# Designing a minibinder against a bacterial TetR family regulator

The surface covered by the binder, on a bacterial TetR family transcriptional regulator, had two sides. One comprised the target's N-terminal tail and the arginine-rich helix following it. The other was a largely acidic patch spread over later helices and a loop. The binder was a four-helix protein of 92 residues.

Target sequence: MDEAAAQPDPAQDEEARPRTRIQRRNTQAILDAALEVFSAQGFRGATLDQIAEVAGLSKPNLLYYFASKEAIHVELLSGLMDTWLDPLREMDPEGEPEAEIMAYVRRKLQMARDYPRESRLFANEILQGAPRMRAAIEGELKDLVDEKAEVIRGWQAAGKIAPVHPYHLIFSIWALTQHYADFDMQVRAVLGPEGADPFPEAGRFLDTLFGRLLAP

Starting binder: GPLTDKEILIQVLERSIRILEAELRESDDPSERAEIEAILRVLRAALKSVKRKKEIDGKKYLMILRYVYRRTKGYISPAFAEYILALIKKYE

The two are predicted to dock like this:
């Protein structure tokens, strides 16, 4: 790589910002509309006309940003996956291990509370064998989980947390937090009126569960 | 002489953080602000991790660059985005 390619030009970044913001806003409006339409009608039932109408854009304008319904769906799912993985990316290998893991658990549960439609859309993709997300799962998601599993192993080798299987720990955190979004109707139906908001009690239960599991 | 992988990552991360901090200052949309803040937390965590290491393996290098490209390309210039993409393609 030549020297010019290795030294980015900051002045060019400043000049591009207003155009970039408009394009970003339109892209996000399309993705937000797609979430609504896909959630209500599924992938097969959704149309570009419906997404454009909800986004407040013409179909030709939408097509400037996304060539197809499939492209929109992949981009939406990819962004959701990043959003869910960001708390795991933030885990600090130099932090206090039990506190880092518990912060991750709490963040995941909060996301299940705040973004249940998003969680269910992604869960439905996985249950179908991840036809659109397989490469991302086998690549970037796997690489991140492998990295954080090694961090957990290091904490265990140092005697700072109990010797639990790091992959099954991570899977359990996903399962036990995402359940409250992915199976919301079942959870609320079983708990009845007292369970109108299950998240505070779920949080206390998960604090106890993982706190006991991780204790050295 | 040529920059190391660690030095390249530090430069990319620091520049991306500066750009996103400027975007955050100009944004009045709560959803956009929340997204920018989420990206900044990850970039700052990555920068801290990279600075602590004496050297960076190729897998970690690519993982960070791909995240930066994917999450910031809507905020940074096309030229900077293409520079990051070129760094990624050199290793693929």
């Amino acid at each position: 790589m030549d020297e010019a390619a290795a030294q980015p030009d900051p002045a060019q970044d400043e000049e591009a910002r207003p155009r970039t913001r408009i394009q970003r806003r339109n892209t996000q409006a399309i993705l937000d509309a797609a979430l609504e339409v896909f959630s209500a009608q599924g992938f097969r039932g959704a149309t570009l006309d419906q997404i454009a109408e909800v986004a407040g854009l013409s179909k030709p304008n939408l097509l400037y940003y996304f060539a197809s319904k499939e492209a929109i769906h992949v981009e939406l799912l990819s962004g959701l996956m990043d959003t869910w993985l960001d708390p795991l990316r933030e885990m600090d290998p130099e932090g206090e291990p039990e506190a880092e893991i518990m912060a991750y658990v709490r963040r995941k549960l909060q996301m299940a509370r705040d973004y249940p439609r998003e969680s269910r859309l992604f869960a439905n993709e996985i249950l179908q064998g991840a036809p659109r997300m397989r490469a991302a799962i086998e690549g970037e998601l796997k690489d991140l989980v492998d990295e954080k599993a090694e961090v957990i192993r290091g904490w265990q080798a140092a005697g700072k947390i109990a010797p639990v299987h790091p992959y099954h720990l991570i899977f359990s955190i996903w399962a036990l937090t995402q359940h409250y979004a992915d199976f919301d109707m079942q959870v609320r139906a079983v708990l009845g009126p007292e369970g109108a908001d299950p998240f505070p009690e779920a949080g206390r239960f998960l604090d106890t569960l993982f706190g006991r599991l991780l204790a050295p | 002489g040529p920059l190391t992988d660690k030095e390249i990552l530090i430069q990319v991360l620091e520049r991306s953080i500066r750009i996103l901090e400027a975007e955050l200052r100009e944004s009045d949309d709560p959803s956009e602000r929340a997204e920018i803040e989420a990206i900044l937390r990850v970039l700052r965590a990555a920068l801290k991790s990279v600075k602590r290491k004496k050297e960076i393996d190729g897998k970690k290098y690519l993982m960070i660059l791909r995240y930066v490209y994917r999450r910031t390309k809507g905020y940074i210039s096309p030229a900077f985005a293409e520079y990051i993409l070129a760094l990624i393609k050199k290793y693929e």

All structures and binding outcomes here were computed, not measured. Each trial made one swap in the parent sequence, meaning the best design up to that point, and was compared with it.

## The N-terminal tail and the charged helices

Trial 1 made the swap Y75A, which the modeled complex suggested would greatly loosen binding. In the parent sequence, Y75 on binder helix 3 lay against the target's R24. With alanine, no reliable binding arrangement emerged. An aromatic ring offers an arginine a broad surface, and a methyl group probably could not replace it.

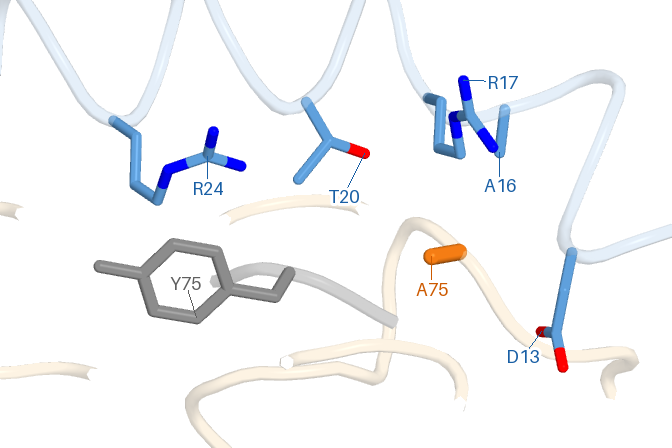
Y75A overlaid on the parent pose near target D13, R17 and R24, with the old side chain gray, the new one orange and target residues blue. These views use one predicted model apiece and draw its polar contacts as dashes; the text follows the consensus of the predictions, so the two can differ.

In trial 2, R15N sharply decreased the binder's predicted affinity. R15, on helix 1, had touched target P8 and P10, hydrogen-bonded to the P8 backbone and formed a salt bridge with D13. The variant could not be placed with confidence. Asparagine can hydrogen-bond, but presumably lacked the reach and charge for this site.

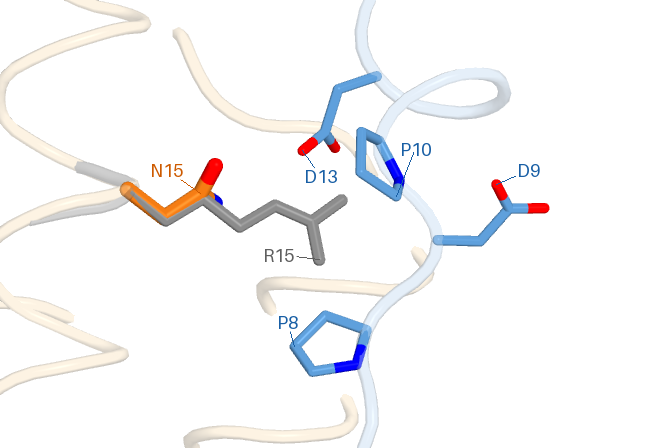
R15N overlaid on the parent pose, beside target P8, D9, P10 and D13.

The predicted affinity with R41P, in trial 3, trailed far behind that of the parent sequence. R41 on binder helix 2 had rested on target E90 and formed a salt bridge with it, despite the nearby positive charge of target R107. No dependable complex was found for the variant. Proline removed the charge and may also have distorted the helix, two effects this swap could not separate.

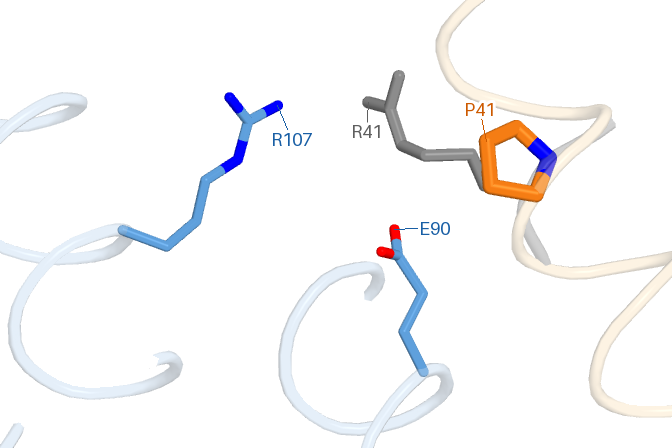
R41P overlaid on the parent pose, with target E90 and R107.

Introducing Y83S in trial 4 greatly reduced the expected affinity. Y83, on binder helix 4, had packed against target P8, and without it the binder's placement became uncertain. Aromatic rings pair well with proline, whereas a small, polar serine likely left that part of the tail uncovered.

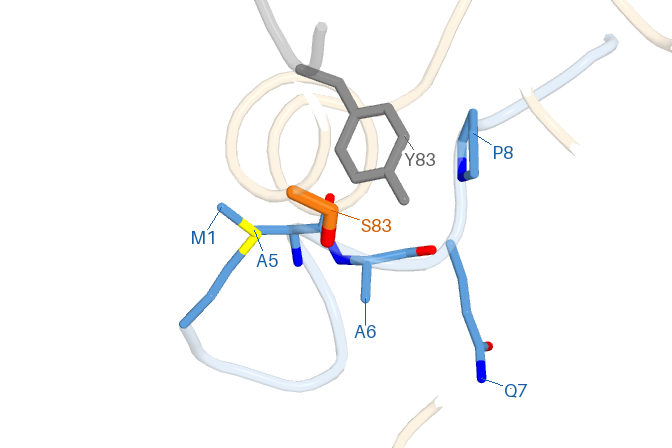
Y83S overlaid on the parent pose, near target A5, A6, Q7 and P8.

For trial 5, modeling suggested that E32K loosened binding severely. E32 on binder helix 2 had formed a salt bridge with target R24, and the variant had no convincing pose. Reversing the charge probably turned attraction into repulsion beside the target's arginines.

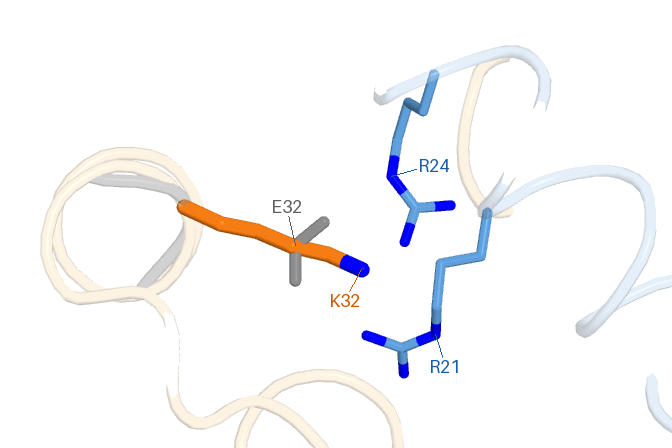
E32K overlaid on the parent pose, with target R21 and R24.

In trial 6, F80I decreased the computed affinity. F80 on binder helix 4 had also leaned on target P8. The isoleucine made no consistent target contact, and the binder adopted a different pose. Hydrophobicity alone seemed insufficient, perhaps because a branched side chain could not mimic the flat ring. None of these swaps was kept.

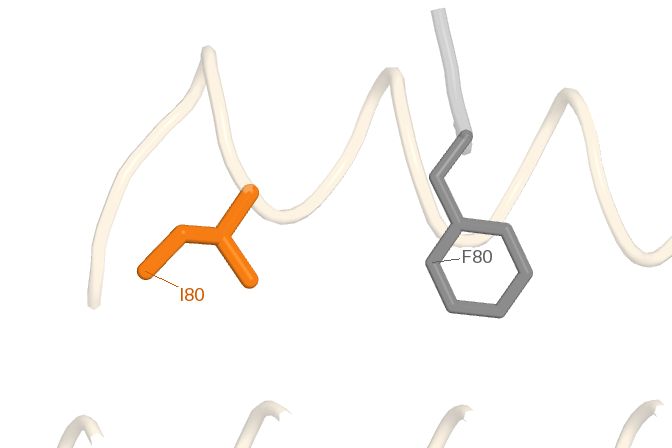
F80I with the old binder overlaid on the new pose, where no target residue is close enough to be drawn.

## The acidic patch and the tail

The predicted affinity conferred by A45F, in trial 7, exceeded that of the parent sequence. A45 on binder helix 2 had only grazed target E90, whereas phenylalanine packed against R89, E90 and D92. Charged residues have nonpolar carbons too, and the ring probably filled unused space over them. Elsewhere, binder A22 gained a backbone hydrogen bond to target R17, and binder E26 gained salt bridges to R17 and R21, which may have contributed. A45F became part of the parent sequence.

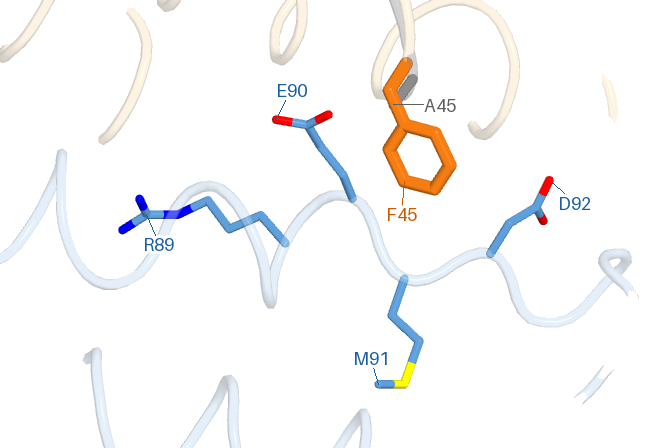
A45F beside target R89, E90, M91 and D92.

Introducing Y83A in trial 8 caused a large drop in predicted affinity. In the new parent sequence, binder Y83 lay along target A6, Q7 and P8, but the alanine variant gave no trustworthy complex. Polar serine and nonpolar alanine had fared alike, pointing to the missing ring as the shared cause.

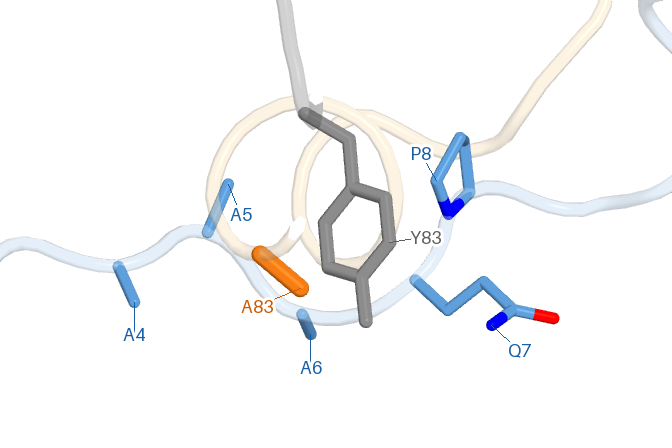
Y83A overlaid on the parent pose, near target A6, Q7 and P8.

The modeled complex in trial 9 suggested that K59R left binding essentially unchanged. K59 on binder helix 3 had packed on target D143 and formed a salt bridge with it. Arginine preserved both interactions and added a salt bridge to D146. Either positive side chain apparently served, and the extra pairing brought no clear benefit, so lysine stayed.

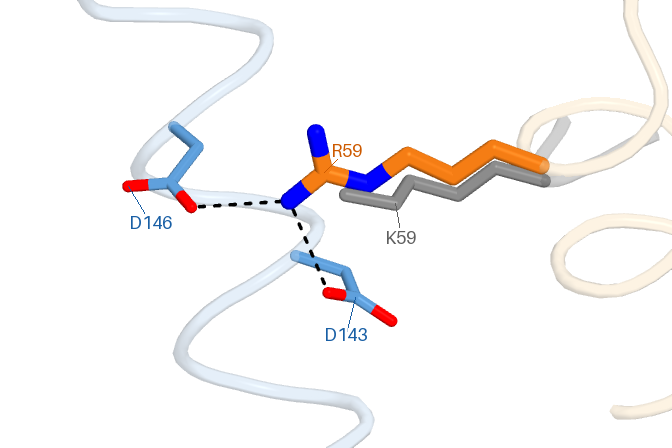
K59R with target D143 and D146.

In trial 10, R70Y lowered the binder's expected affinity drastically. R70 on helix 3 had bridged target D82 and E140, although it sat close to target R89. Tyrosine found no lasting contact. Binder R52 gained a salt bridge to target E94, while the A22 hydrogen bond disappeared. A neutral ring seemed a poor substitute for a positive charge between acidic groups.

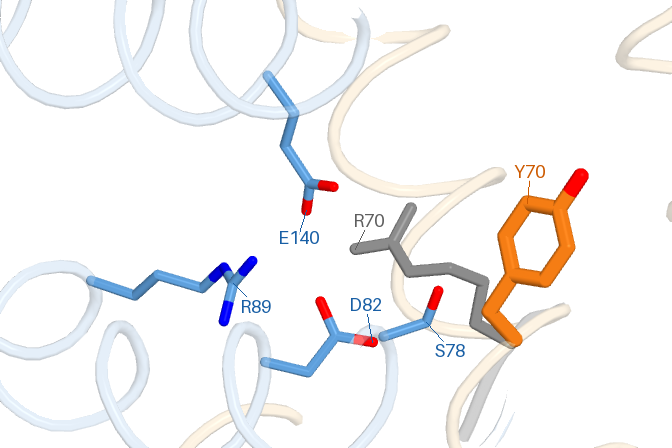
R70Y near target S78, D82, R89 and E140.

The computed affinity with R41M, in trial 11, fell below that of the parent sequence. Methionine still packed on target E90 and removed the like-charge pairing with R107, but could not form the salt bridge. The binder also lost the A22 hydrogen bond and a contact between its A79 and target P8. Attraction to E90 apparently mattered more than any repulsion from R107.

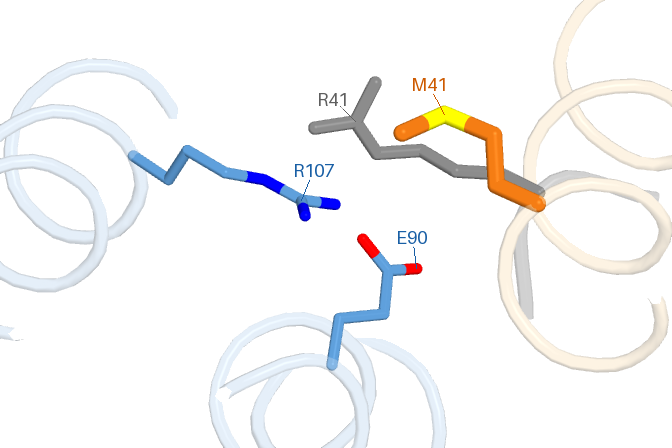
R41M with target E90 and R107.

Introducing R41N in trial 12 also decreased the predicted affinity. The short, neutral asparagine hardly reached target E90, giving up the arginine's salt bridge and most of its packing. On helix 1, binder I19 lost contact with target D13, and A22 and E26 lost their links to R17. Polarity without charge or length seemed inadequate here.

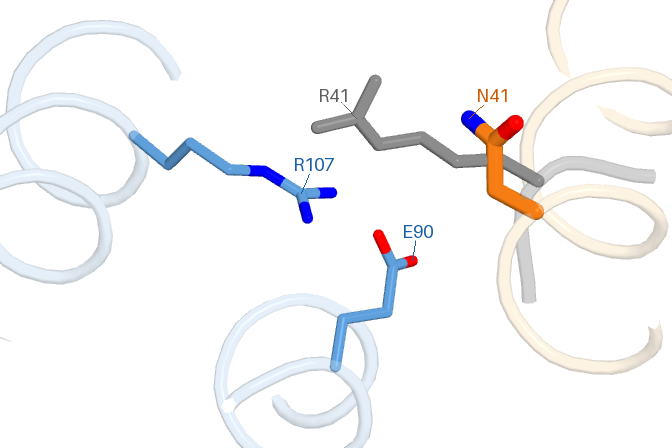
R41N with target E90 and R107.

For trial 13, the model suggested that A79Y loosened binding. Both the original alanine on binder helix 4 and the tyrosine packed against target P8, so the larger side chain found no new partner. The A22 hydrogen bond was lost as well, but the contacts did not clearly explain the decline.

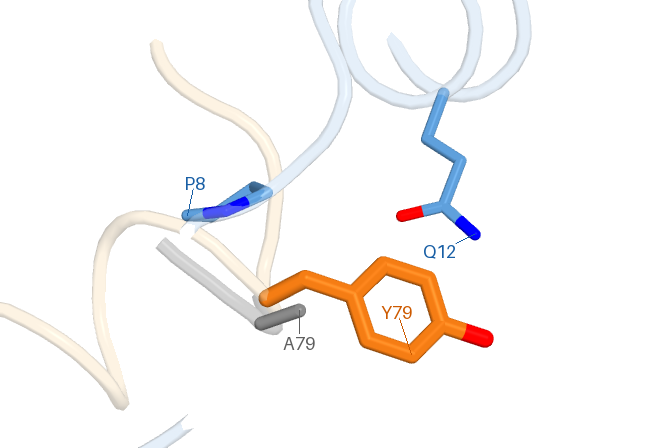
A79Y beside target P8 and Q12.

In trial 14, R15F greatly decreased the binder's predicted affinity. Its hydrogen bond to the target's P8 backbone and its salt bridge with D13 both required chemistry that phenylalanine lacks, and no reliable pose emerged. With asparagine, this suggested that neither polarity nor bulk alone could replace a long, positive side chain.

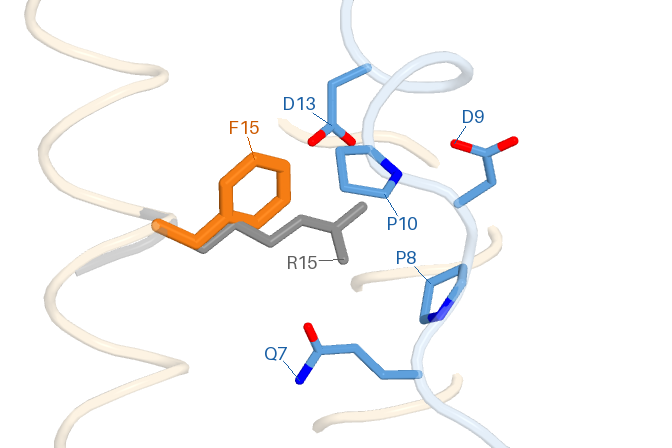
R15F overlaid on the parent pose, near target P8, D9, P10 and D13.

The expected affinity with R41H, in trial 15, trailed that of the parent sequence. Histidine packed on target E90 and hydrogen-bonded to it, but made no salt bridge. Binder D28 gained a salt bridge to target R25, while the A22 hydrogen bond and the tail contacts of A79 with P8 and Y83 with Q7 were lost. Every replacement for R41 had given up its charge, the likeliest common cause of their declines. The parent sequence still carried only A45F.

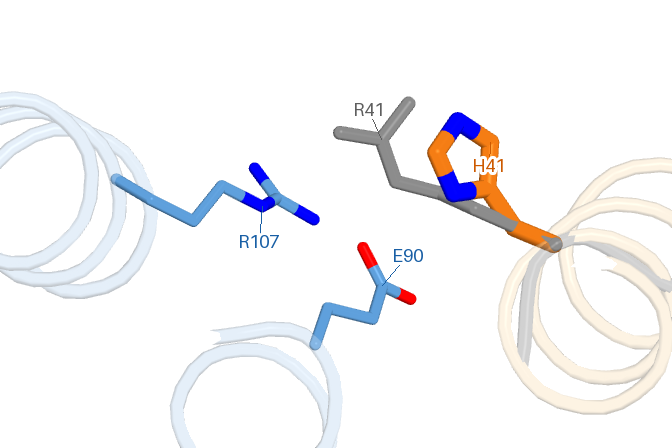
R41H with target E90 and R107.

## Along binder helix 3

Introducing G74L in trial 16 increased the predicted affinity. G74 on binder helix 3 had made a backbone hydrogen bond to target R24, and leucine instead packed against R24 and T27. The added nonpolar contact probably helped, as might leucine's greater preference for a helix. The A22 hydrogen bond vanished here too, so its loss in earlier trials need not have caused their outcomes. G74L joined the parent sequence.

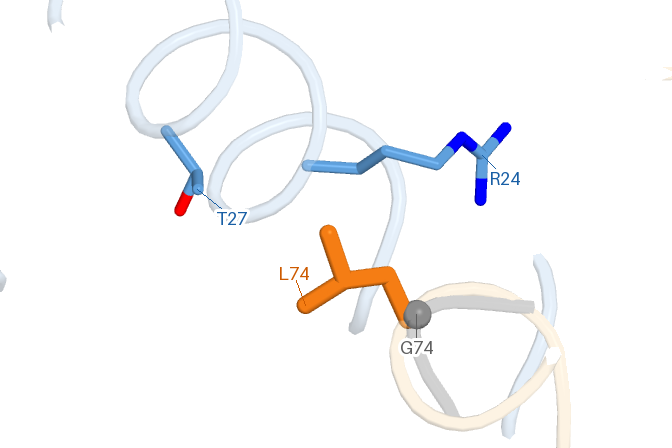
G74L beside target R24 and T27.

In trial 17, modeling suggested that Y61F made no appreciable difference to binding. Neither side chain at this position on binder helix 3 contacted the target consistently, so the hydroxyl apparently contributed little. Binder F80 regained contact with target P8 without evident benefit, and the swap was not kept.

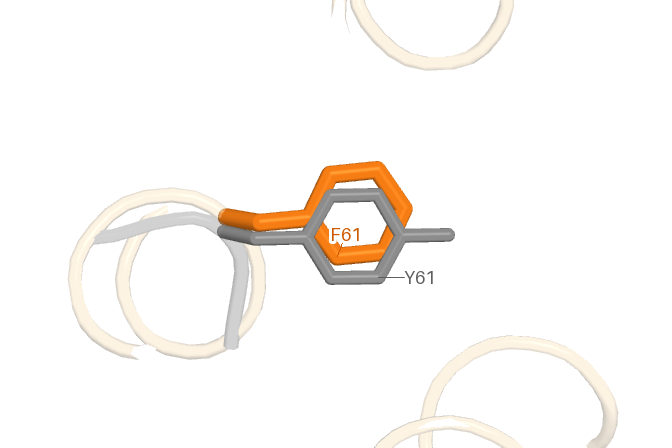
Y61F, with no target residue close enough to be drawn.

## The whole interface

The best design combined A45F and G74L. It was predicted to bind far better than the starting binder, with a confidently modeled interface.

Final binder: GPLTDKEILIQVLERSIRILEAELRESDDPSERAEIEAILRVLRFALKSVKRKKEIDGKKYLMILRYVYRRTKLYISPAFAEYILALIKKYE

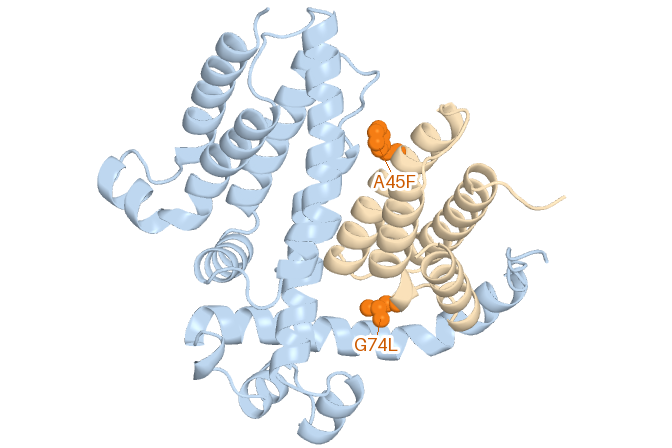
The final complex, with the target pale blue, the binder pale orange and the side chains that differ from the start shown as orange spheres.

The predictions favored a binder that matched the charge on each side of the site. Toward the acidic residues, they favored arginine at binder position 15 for target D13 and the tail backbone, at 41 for E90, and at 70 for D82 and E140. Position 59 accepted lysine or arginine opposite D143. Toward target R24, they favored a negative charge at binder position 32. Binder E23 and E26 also paired with the target's arginines, and K48, R52, K60 and R71 with its acidic groups, though none of these was varied.

For packing, the predictions favored aromatic rings at binder position 75 against target R24 and at 80 and 83 by the tail around P8. They also favored phenylalanine at 45 over the R89 to D92 stretch, and leucine at 74 against R24 and T27. The changes they disfavored were shrinking the rings at 75, 80 or 83, neutralizing the arginines at 15, 41 or 70, reversing the charge at 32, and enlarging A79 to tyrosine. Added bulk was predicted to help where a small residue gave way to one that reached more of the target, without sacrificing a salt bridge.